# Antibody Fv replacements at the interface with a FeoA-like domain

An arginine in a loop of the target, a ferrous iron transporter FeoA-like domain-containing protein, was touched by both chains of the starting antibody Fv. The site also took in a nearby tyrosine and a helix bearing acidic, basic and nonpolar side chains.

Target sequence: MSGPHEKKGTKMEQGQTMTLRDVPVGERARVKKLSGEGAVKRHIMDMGITKGVEVFVRKVAPLGDPLEVTVRGYELSLRKSEAENVLVERIA

Starting Fv: VH: QVQLQESGAGLVKPSETLSLTCGVAGGSVGSGVWSWIRQPPGKGLEWIGEINALLGTNYNPSLKSRVTISVDTSKSQFSLKLSSVTAADTAVYYCARLSDEEVEVPVIVYWGQGTLVTVSS VL: DIQMTQSPSILSASVGDRVTITCRASQSVGSLLAWYQQKPGKAPTLVIYDASTLASGVPSRFSGTESGTEFTLTISSLQPDDFATYYCQQYYSSSFTFGQGTKLEIK

The predicted pose of the binder on its target:
């Protein structure tokens, strides 16, 4: 048995799984899985959003959609309906 | 399904610019992530960089001051320019595509056949 | 940059042997590790991604494992088609790096 240190920090910790839609502005996440099918999944992958890729949520557009993200050094807009198909894990 | 073919001069003089083009069939170069990799004769693989059309580029930090990767969607091509070459840039150059429907990670799934570029006076 | 160090540089083996090739990362890369096979005069081909997932069409005699920063590629019973050079590659960082390669030769 190991790991005696008490938990610190906020309610949400590094490593929590969620969709990209719900990642807070200013946070980074790493793609774990794409859950969409067919054309939707293909479109997401063609934008360079694939498993293992780091995504930074830069901002949300004034009308609340789309998300503005950085992926592998380039910026792109992603609709919330697309982002909910991107399962991610938050990172520090 | 996606097919890639390198073309360009096989001999480049020192200090000049190495210029290669990759023709893409069986897919749209305007979507996806397209990459260049090189391999000096008898040596290992080195990632040069990548492009997503209209979104941007990401280059190997050790080469980025000399590298330009660009895309021409109307010709279904993407290109590599490597400036100020020396003998150390002699290598087989591969164009490539990351990912497909089955391989959902940013690894190389489709490779061109490779083309040798020799830097010699 | 994340360095990927392969060992051995050259491995001599016979058909039917079980062989293991090792790749060590200079820092944690999670499971974001791929293996490629390259035959002379040919482009590499993908064998394994996510440290242990076989690419489509790759024989089940290939397997990958990870422990910390150390990754292995194992071929359980070598076939003639398996003699090639093998490369690992990390894709944890946005700047991909490869191991130096392991040449698997017929003894």
């Amino acid at each position: 048995m190991s790991g005696p240190h008490e938990k610190k920090g906020t309610k949400m910790e590094q490593g929590q799984t969620m969709t990209l839609r719900d990642v807070p502005v200013g946070e980074r996440a790493r793609v774990k899985k794409l859950s969409g099918e067919g054309a939707v999944k293909r479109h997401i992958m063609d934008m360079g959003i694939t498993k293992g890729v780091e995504v930074f949520v830069r901002k949300v557009a004034p009308l609340g959609d789309p998300l503005e993200v950085t992926v592998r050094g380039y910026e792109l807009s992603l609709r919330k309906s697309e982002a909910e198909n991107v399962l991610v894990e938050r990172i520090a | 399904q996606v097919q890639l073919q390198e073309s360009g001069a096989g001999l480049v003089k020192p200090s000049e610019t190495l210029s290669l083009t990759c023709g893409v069939a069986g897919g749209s170069v305007g979507s996806g992530v397209w990459s260049w990799i090189r391999q000096p004769p008898g040596k290992g693989l080195e990632w040069i960089g990548e492009i997503n059309a209209l979104l941007g580029t990401n280059y190997n930090p050790s080469l980025k001051s000399r590298v330009t990767i660009s895309v021409d969607t109307s010709k279904s091509q993407f290109s590599l320019k490597l400036s100020s070459v020396t003998a150390a840039d002699t290598a087989v150059y591969y164009c490539a595509r990351l990912s497909d429907e089955e391989v959902e990670v940013p690894v190389i799934v489709y490779w061109g056949q490779g083309t040798l570029v020799t830097v010699s006076s | 940059d994340i360095q990927m160090t392969q060992s051995p540089s050259i491995l001599s083996a016979s058909v039917g042997d079980r062989v293991t090739i090792t790749c060590r990362a200079s820092q944690s890369v999670g499971s974001l590790l791929a293996w490629y096979q390259q035959k002379p005069g040919k482009a590499p081909t993908l064998v394994i991604y996510d440290a242990s997932t076989l690419a489509s069409g790759v024989p089940s005699r290939f397997s990958g494992t990870e422990s910390g920063t150390e990754f292995t590629l194992t071929i359980s019973s070598l076939q003639p088609d398996d003699f090639a050079t093998y490369y690992c590659q990390q894709y944890y960082s946005s700047s991909f790096t490869f191991g130096q390669g392991t040449k698997l030769e017929i003894k």

Nothing was measured in the laboratory: all structures were predicted, and each effect was judged by a computed interface score. Antibody residues are marked heavy or light and numbered sequentially along each chain; unmarked residues belong to the target. Each mutant was built on, and compared with, the current lead, the best design up to that point.

## Heavy CDR3 and the target helix

Heavy E101W replaced a glutamate that formed a salt bridge with Arg42 on the target helix. The mutant ranked lower than the starting design. No reliable pose was obtained, but the loss of an acid opposite the arginine was a plausible cause.

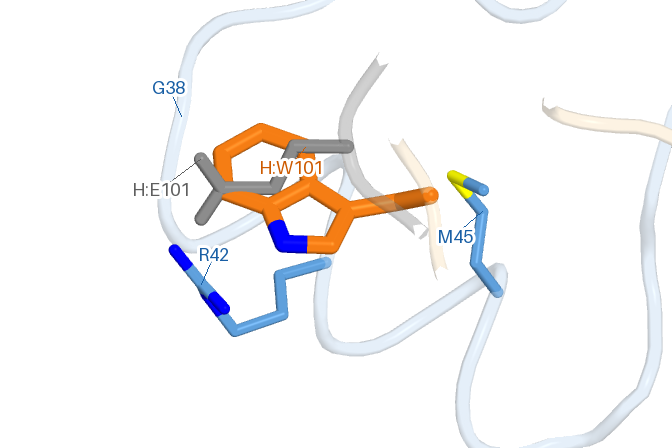
Heavy E101W near Gly38, Arg42 and Met45, with the old side chain in gray, the new one in orange and target residues in blue. Throughout, dashed lines are the polar contacts of just the one model drawn; a bond that most other predictions lack is treated as absent in the text.

In heavy V33N + heavy N58E + heavy E101Y, the same glutamate was replaced along with two marginal residues: heavy Val33 grazed Gly48 and Tyr74, and heavy Asn58 grazed Arg72. This combination was far inferior by the score. Its placement was uncertain, and although removal of the Arg42 salt bridge may again have contributed, the three effects could not be separated.

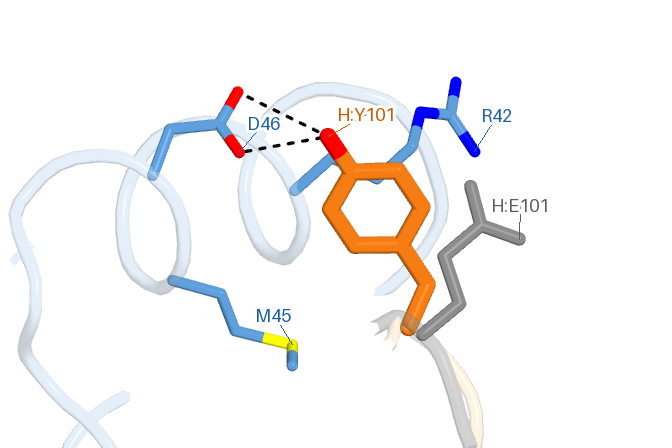
Heavy E101Y beside Arg42, Met45 and Asp46.

## The surface around Arg30 and Gly52

Light G30Y put a large ring at a CDR1 position that had no persistent target contact. It ranked lower, and the complex could not be modelled with confidence. The contacts offered no explanation.

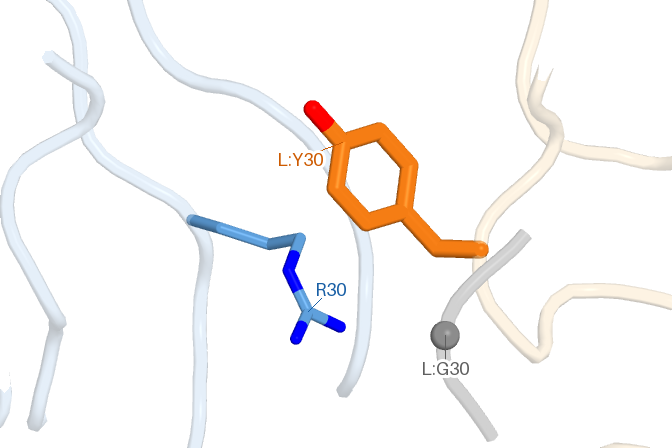
Light G30Y and the target's Arg30.

Heavy P106M + heavy V109L + light Y92D altered both CDR3 loops. Heavy Pro106 had rested against Val53, heavy Val109 had no lasting contact, and light Tyr92 had lain against Arg30, hydrogen bonding to it through the backbone. The mutant was superior by the score and became the current lead.

Light Asp92 formed a salt bridge with Arg30, and the flexible heavy Met106 reached Gly48, Thr50 and Arg72, while heavy Leu109 stayed off the target. Charge pairing and broader packing may together have outweighed the losses, which included hydrogen bonds from heavy Asn52 to Met47 and from light Ser94 to Arg72.

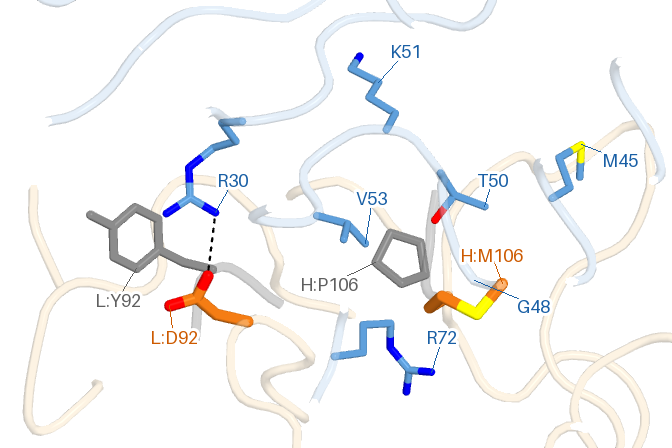
Heavy P106M + light Y92D among Arg30, Gly48, Thr50, Val53 and Arg72.

Light L32E placed an acid where a leucine had leaned on Gly52. The result ranked below the current lead, even though the glutamate kept that contact and gained a salt bridge with Arg30. Because light Asp92 already paired with this arginine, a second carboxylate may have added too little to repay its loss of water.

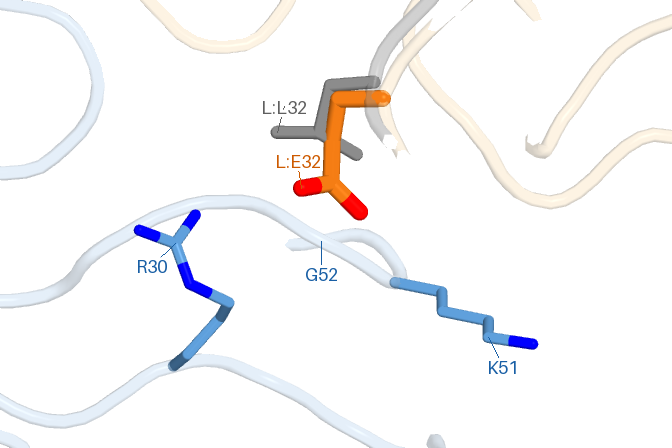
Light L32E next to Arg30, Lys51 and Gly52.

## Contacts spanning Asp46, Gly52 and Arg72

In heavy G32K + heavy N58V + heavy D100Y, the outgoing glycine and aspartate had only brushed Asp46 and Met45, respectively. The asparagine had hydrogen bonded to the Arg72 backbone and lain against Tyr74. By the score, this mutant was inferior.

Heavy Tyr100 gained contacts with Met45, Asp46 and Thr50, but heavy Lys32 sat close to the like-charged Arg42, and heavy Val58 touched Gly73 and Tyr74 without the hydrogen bond. The salt bridge from heavy Arg97 to Asp46 also disappeared. The polar costs probably exceeded the gain in packing.

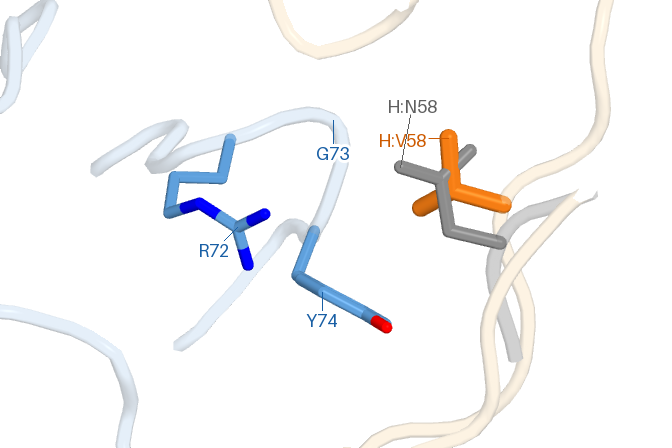
Heavy N58V against Arg72, Gly73 and Tyr74.

Heavy D100N + light L32F + light F96T changed the aspartate at the edge of Met45, the leucine on Gly52 and a phenylalanine packed against Arg72. It ranked far lower and gave no dependable pose. Threonine could hardly have offered the arginine the same broad surface, and a ring at light position 32 may have crowded Gly52, but neither effect was isolated.

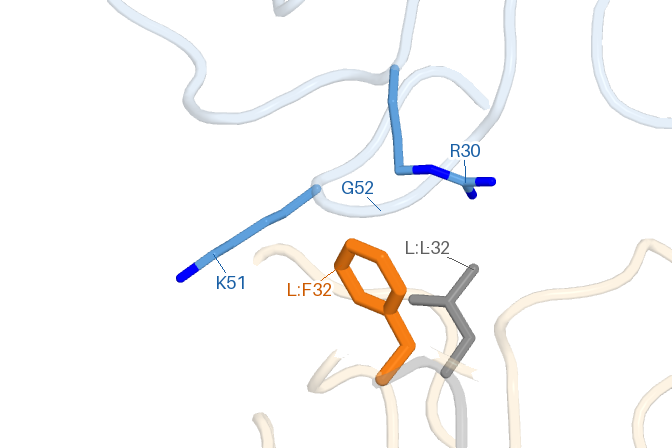
Light L32F near Arg30, Lys51 and Gly52.

Heavy S31Y + heavy E50G + light D92A replaced a serine touching Asp46 and two acids. Heavy Glu50 had paired with Arg72 and both hydrogen bonded to and packed against Tyr74, while light Asp92 had paired with Arg30. The score placed this mutant far below the current lead. Its position on the target was unresolved, though removing the acidic partners of both arginines was a likely cause.

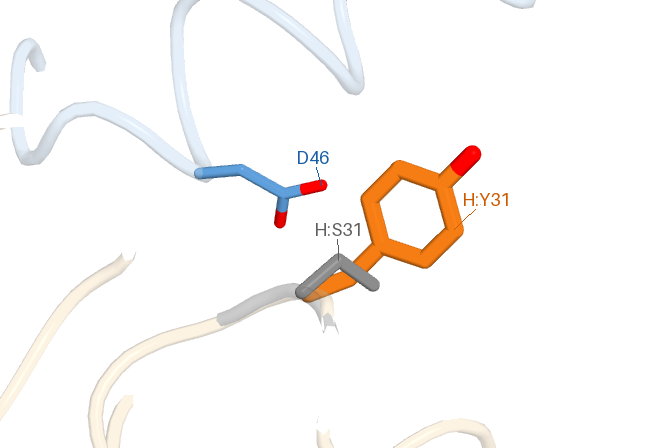
Heavy S31Y beside Asp46, with the mutant laid onto the earlier design's pose.

Heavy D100N + heavy V105T + light L32Q introduced neutral polar side chains. The aspartate had skimmed Met45, the valine had skimmed Thr50 and Lys51, and the leucine had covered Gly52. This mutant ranked higher, and all three replacements were carried forward.

Heavy Thr105 settled against Lys51, heavy Asn100 and light Gln32 kept their predecessors' contacts, and heavy Met106 drew away from Arg72 in this model. Such small shifts did not clearly explain the gain, although polar groups may have suited this partly charged surface.

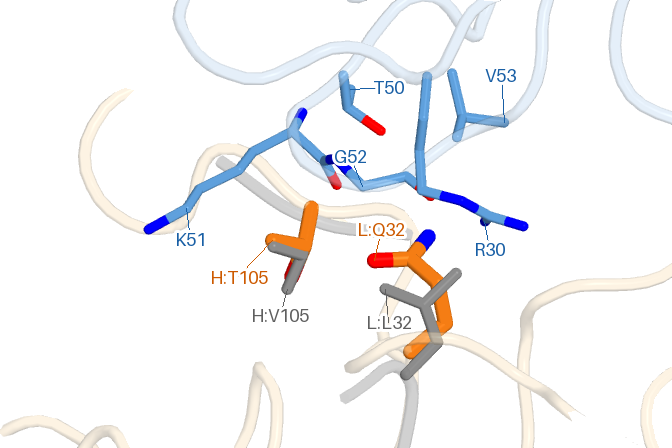
Light L32Q + heavy V105T with Arg30, Thr50, Lys51, Gly52 and Val53.

## Heavy CDR2 and CDR3 at Tyr74 and Lys51

Heavy G56L added a side chain where glycine had made only glancing contact with Tyr74. The mutant proved superior by the score and became the current lead. The leucine packed against Tyr74 and Leu76, probably burying nonpolar surface that glycine could not cover.

Neighboring contacts shifted as well. Heavy Leu55 left Met47 and Tyr74, heavy Asn52 moved its hydrogen bond from the Asp46 backbone to that of Met47, and the backbone of heavy Gly32 bonded to Asp46.

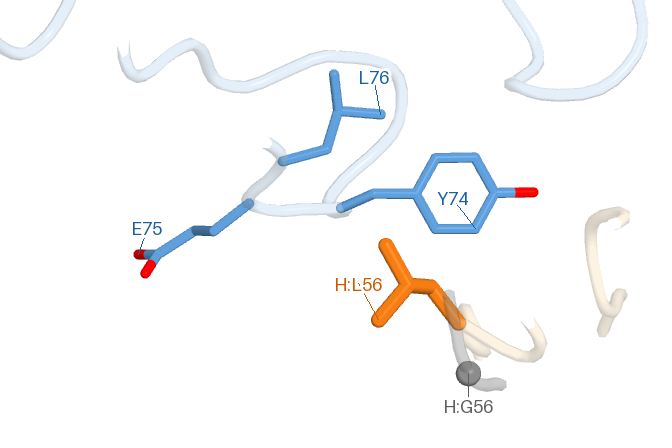
Heavy G56L facing Tyr74, Glu75 and Leu76.

Heavy N58D + heavy E104Q + heavy T105S made chemically modest changes. The asparagine had bonded to the Arg72 backbone and the threonine to the Lys51 backbone. The glutamate had formed a salt bridge with Lys41, touched Met45 and shared a main-chain hydrogen bond with Lys51. The combination ranked far lower.

Heavy Gln104 kept the Met45 and Lys51 contacts and added a backbone bond to Thr50, but lost the salt bridge. Heavy Asp58 retained only its packing against Tyr74, and heavy Ser105 scarcely reached the target. These polar losses probably acted together.

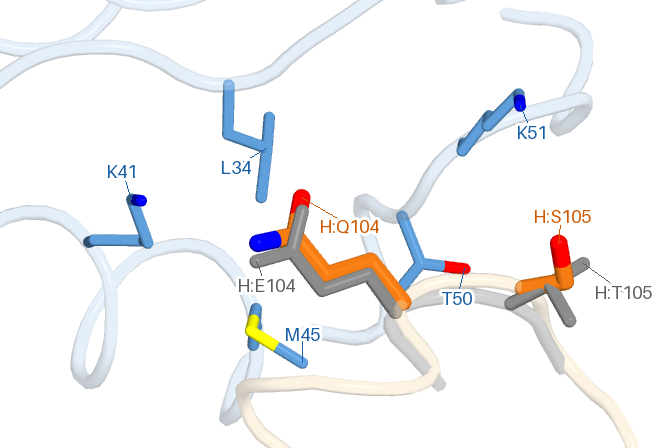
Heavy E104Q + heavy T105S near Lys41, Met45, Thr50 and Lys51.

In heavy N52V + heavy M106E + light Q32Y, the asparagine had bonded to the Met47 backbone and touched Tyr74, and the glutamine had rested on Gly52. The methionine lay against Gly48, Thr50 and, in the current lead, Arg72 once more. The mutant was far inferior by the score, with no trustworthy pose. A lost hydrogen bond, a charge in a packed position and a bulky ring beside Gly52 were all possible causes.

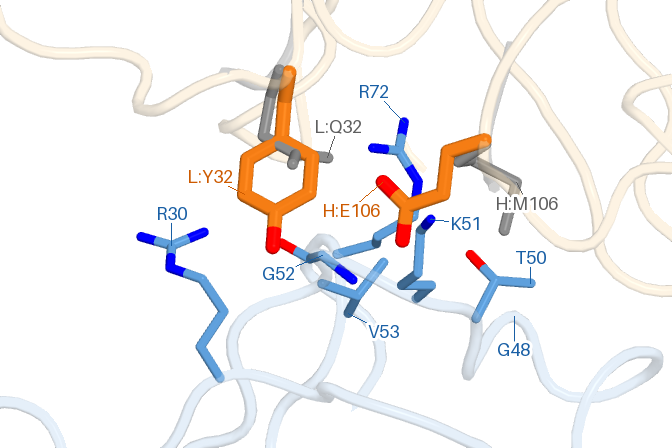
Heavy M106E + light Q32Y laid onto the earlier design's pose, near Arg30, Gly48, Thr50, Gly52 and Arg72.

Heavy E104D + heavy T105V + light S93D shortened the acid paired with Lys41, removed the hydroxyl bonded to Lys51, and replaced a serine whose backbone bonded to Arg72. It ranked about level with the current lead and was not adopted.

Heavy Asp104 kept only the main-chain bond to Lys51, heavy Val105 packed against that lysine, and light Asp93 grazed Arg72. The Lys41 salt bridge thus appeared dispensable here, perhaps because the negative charge remained or another replacement compensated.

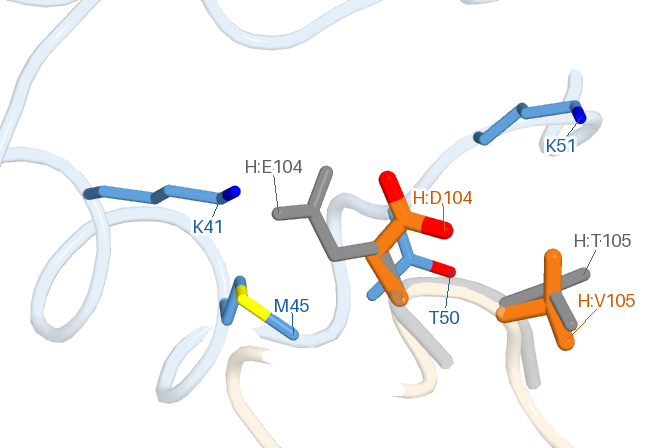
Heavy E104D + heavy T105V with Lys41, Met45, Thr50 and Lys51.

## The heavy-chain face from Arg42 to Leu76

Heavy G32K + heavy E50D + heavy L56F replaced the glycine bonded to Asp46, the glutamate engaging Arg72 and Tyr74, and the leucine over Tyr74 and Leu76. This mutant ranked lower.

Heavy Lys32 gained a salt bridge with Asp46, heavy Asp50 kept the polar contacts but no longer packed against Tyr74, and heavy Phe56 additionally reached Glu75. Hydrogen bonds from heavy Ser31 to Asp46 and from light Ser93 to Arg72 were lost, suggesting that the new contacts disturbed the surrounding fit.

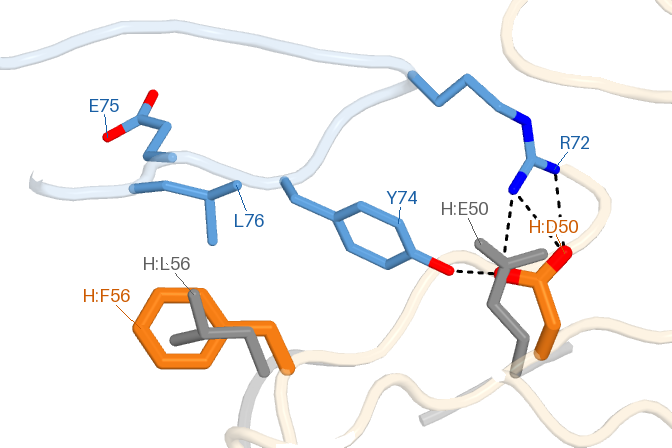
Heavy L56F + heavy E50D against Arg72, Tyr74, Glu75 and Leu76.

Heavy N100G + heavy E101L + heavy V103I lay wholly within CDR3. The asparagine had brushed Met45, the glutamate had paired with Arg42, and the valine had no stable contact. The score was inferior to that of the current lead. Heavy Leu101 lay against Lys41 and Arg42 without a salt bridge, while contacts at the other two positions were unchanged. Loss of the acid was the simplest explanation, although glycine may also have loosened the loop.

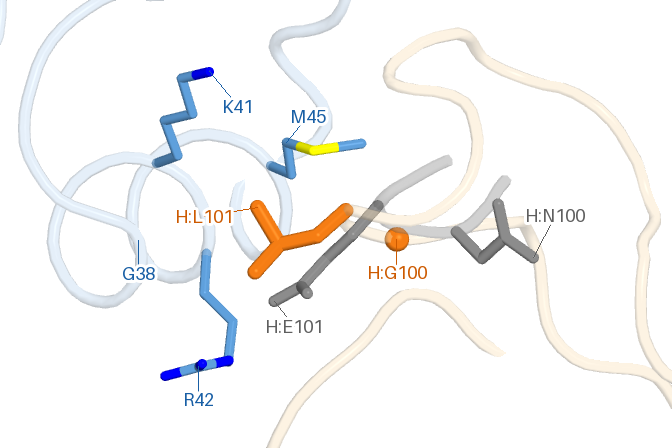
Heavy E101L + heavy N100G beside Gly38, Lys41, Arg42 and Met45.

Heavy G32L + heavy N58L + heavy S99D changed the glycine bonded to Asp46, the asparagine bonded to the Arg72 backbone, and a serine at the fringe of Met45 and Thr50. The mutant ranked lower.

Heavy Leu32 preserved the backbone bond, heavy Leu58 covered Arg72, Gly73 and Tyr74 without hydrogen bonding, and heavy Asp99 had no consistent partner. Heavy Ser31 lost its bond to Asp46, and heavy Met106 and light Ser94 lost interactions with Arg72. Added nonpolar contact apparently failed to offset these losses.

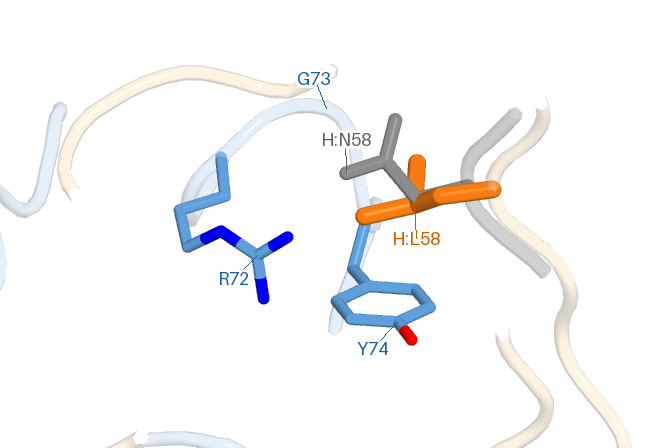
Heavy N58L next to Arg72, Gly73 and Tyr74.

## The complete interface

The best design carried heavy G56L + heavy D100N + heavy V105T + heavy P106M + heavy V109L + light L32Q + light Y92D. It ranked far higher than the starting Fv, and its interface was predicted with confidence.

Final Fv: VH: QVQLQESGAGLVKPSETLSLTCGVAGGSVGSGVWSWIRQPPGKGLEWIGEINALLLTNYNPSLKSRVTISVDTSKSQFSLKLSSVTAADTAVYYCARLSNEEVETMVILYWGQGTLVTVSS VL: DIQMTQSPSILSASVGDRVTITCRASQSVGSQLAWYQQKPGKAPTLVIYDASTLASGVPSRFSGTESGTEFTLTISSLQPDDFATYYCQQYDSSSFTFGQGTKLEIK

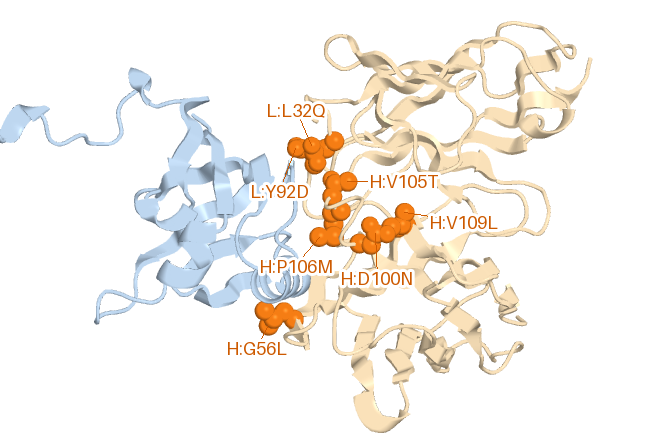
The final complex, with the target in pale blue, the Fv in pale orange and side chains that differ from the start as orange spheres.

The predictions favored acids opposite the target's basic residues: heavy Glu101 at Arg42, heavy Glu50 at Arg72, light Asp92 at Arg30 and heavy Glu104 at Lys41, where aspartate was tolerated in one combination. Light Asp50 paired with Lys51 but was never varied. They also favored nonpolar packing from heavy Leu56 over Tyr74 and Leu76, heavy Met106 across Gly48 and Thr50, and light Phe96 against Arg72. Of the adopted replacements, only heavy G56L was tested alone. Small polar side chains at heavy positions 52, 58 and 105 supplied hydrogen bonds to the target backbone.

The predictions disfavored an acid at light position 32, tyrosine at light position 30, and aromatic or aliphatic residues in place of heavy Glu101. On the weaker evidence of combined replacements, they also disfavored rings at light position 32, enlarging heavy Gly32 and replacing heavy Asn58. An extra salt bridge or more packing did not ensure a higher rank, particularly when existing hydrogen bonds were given up.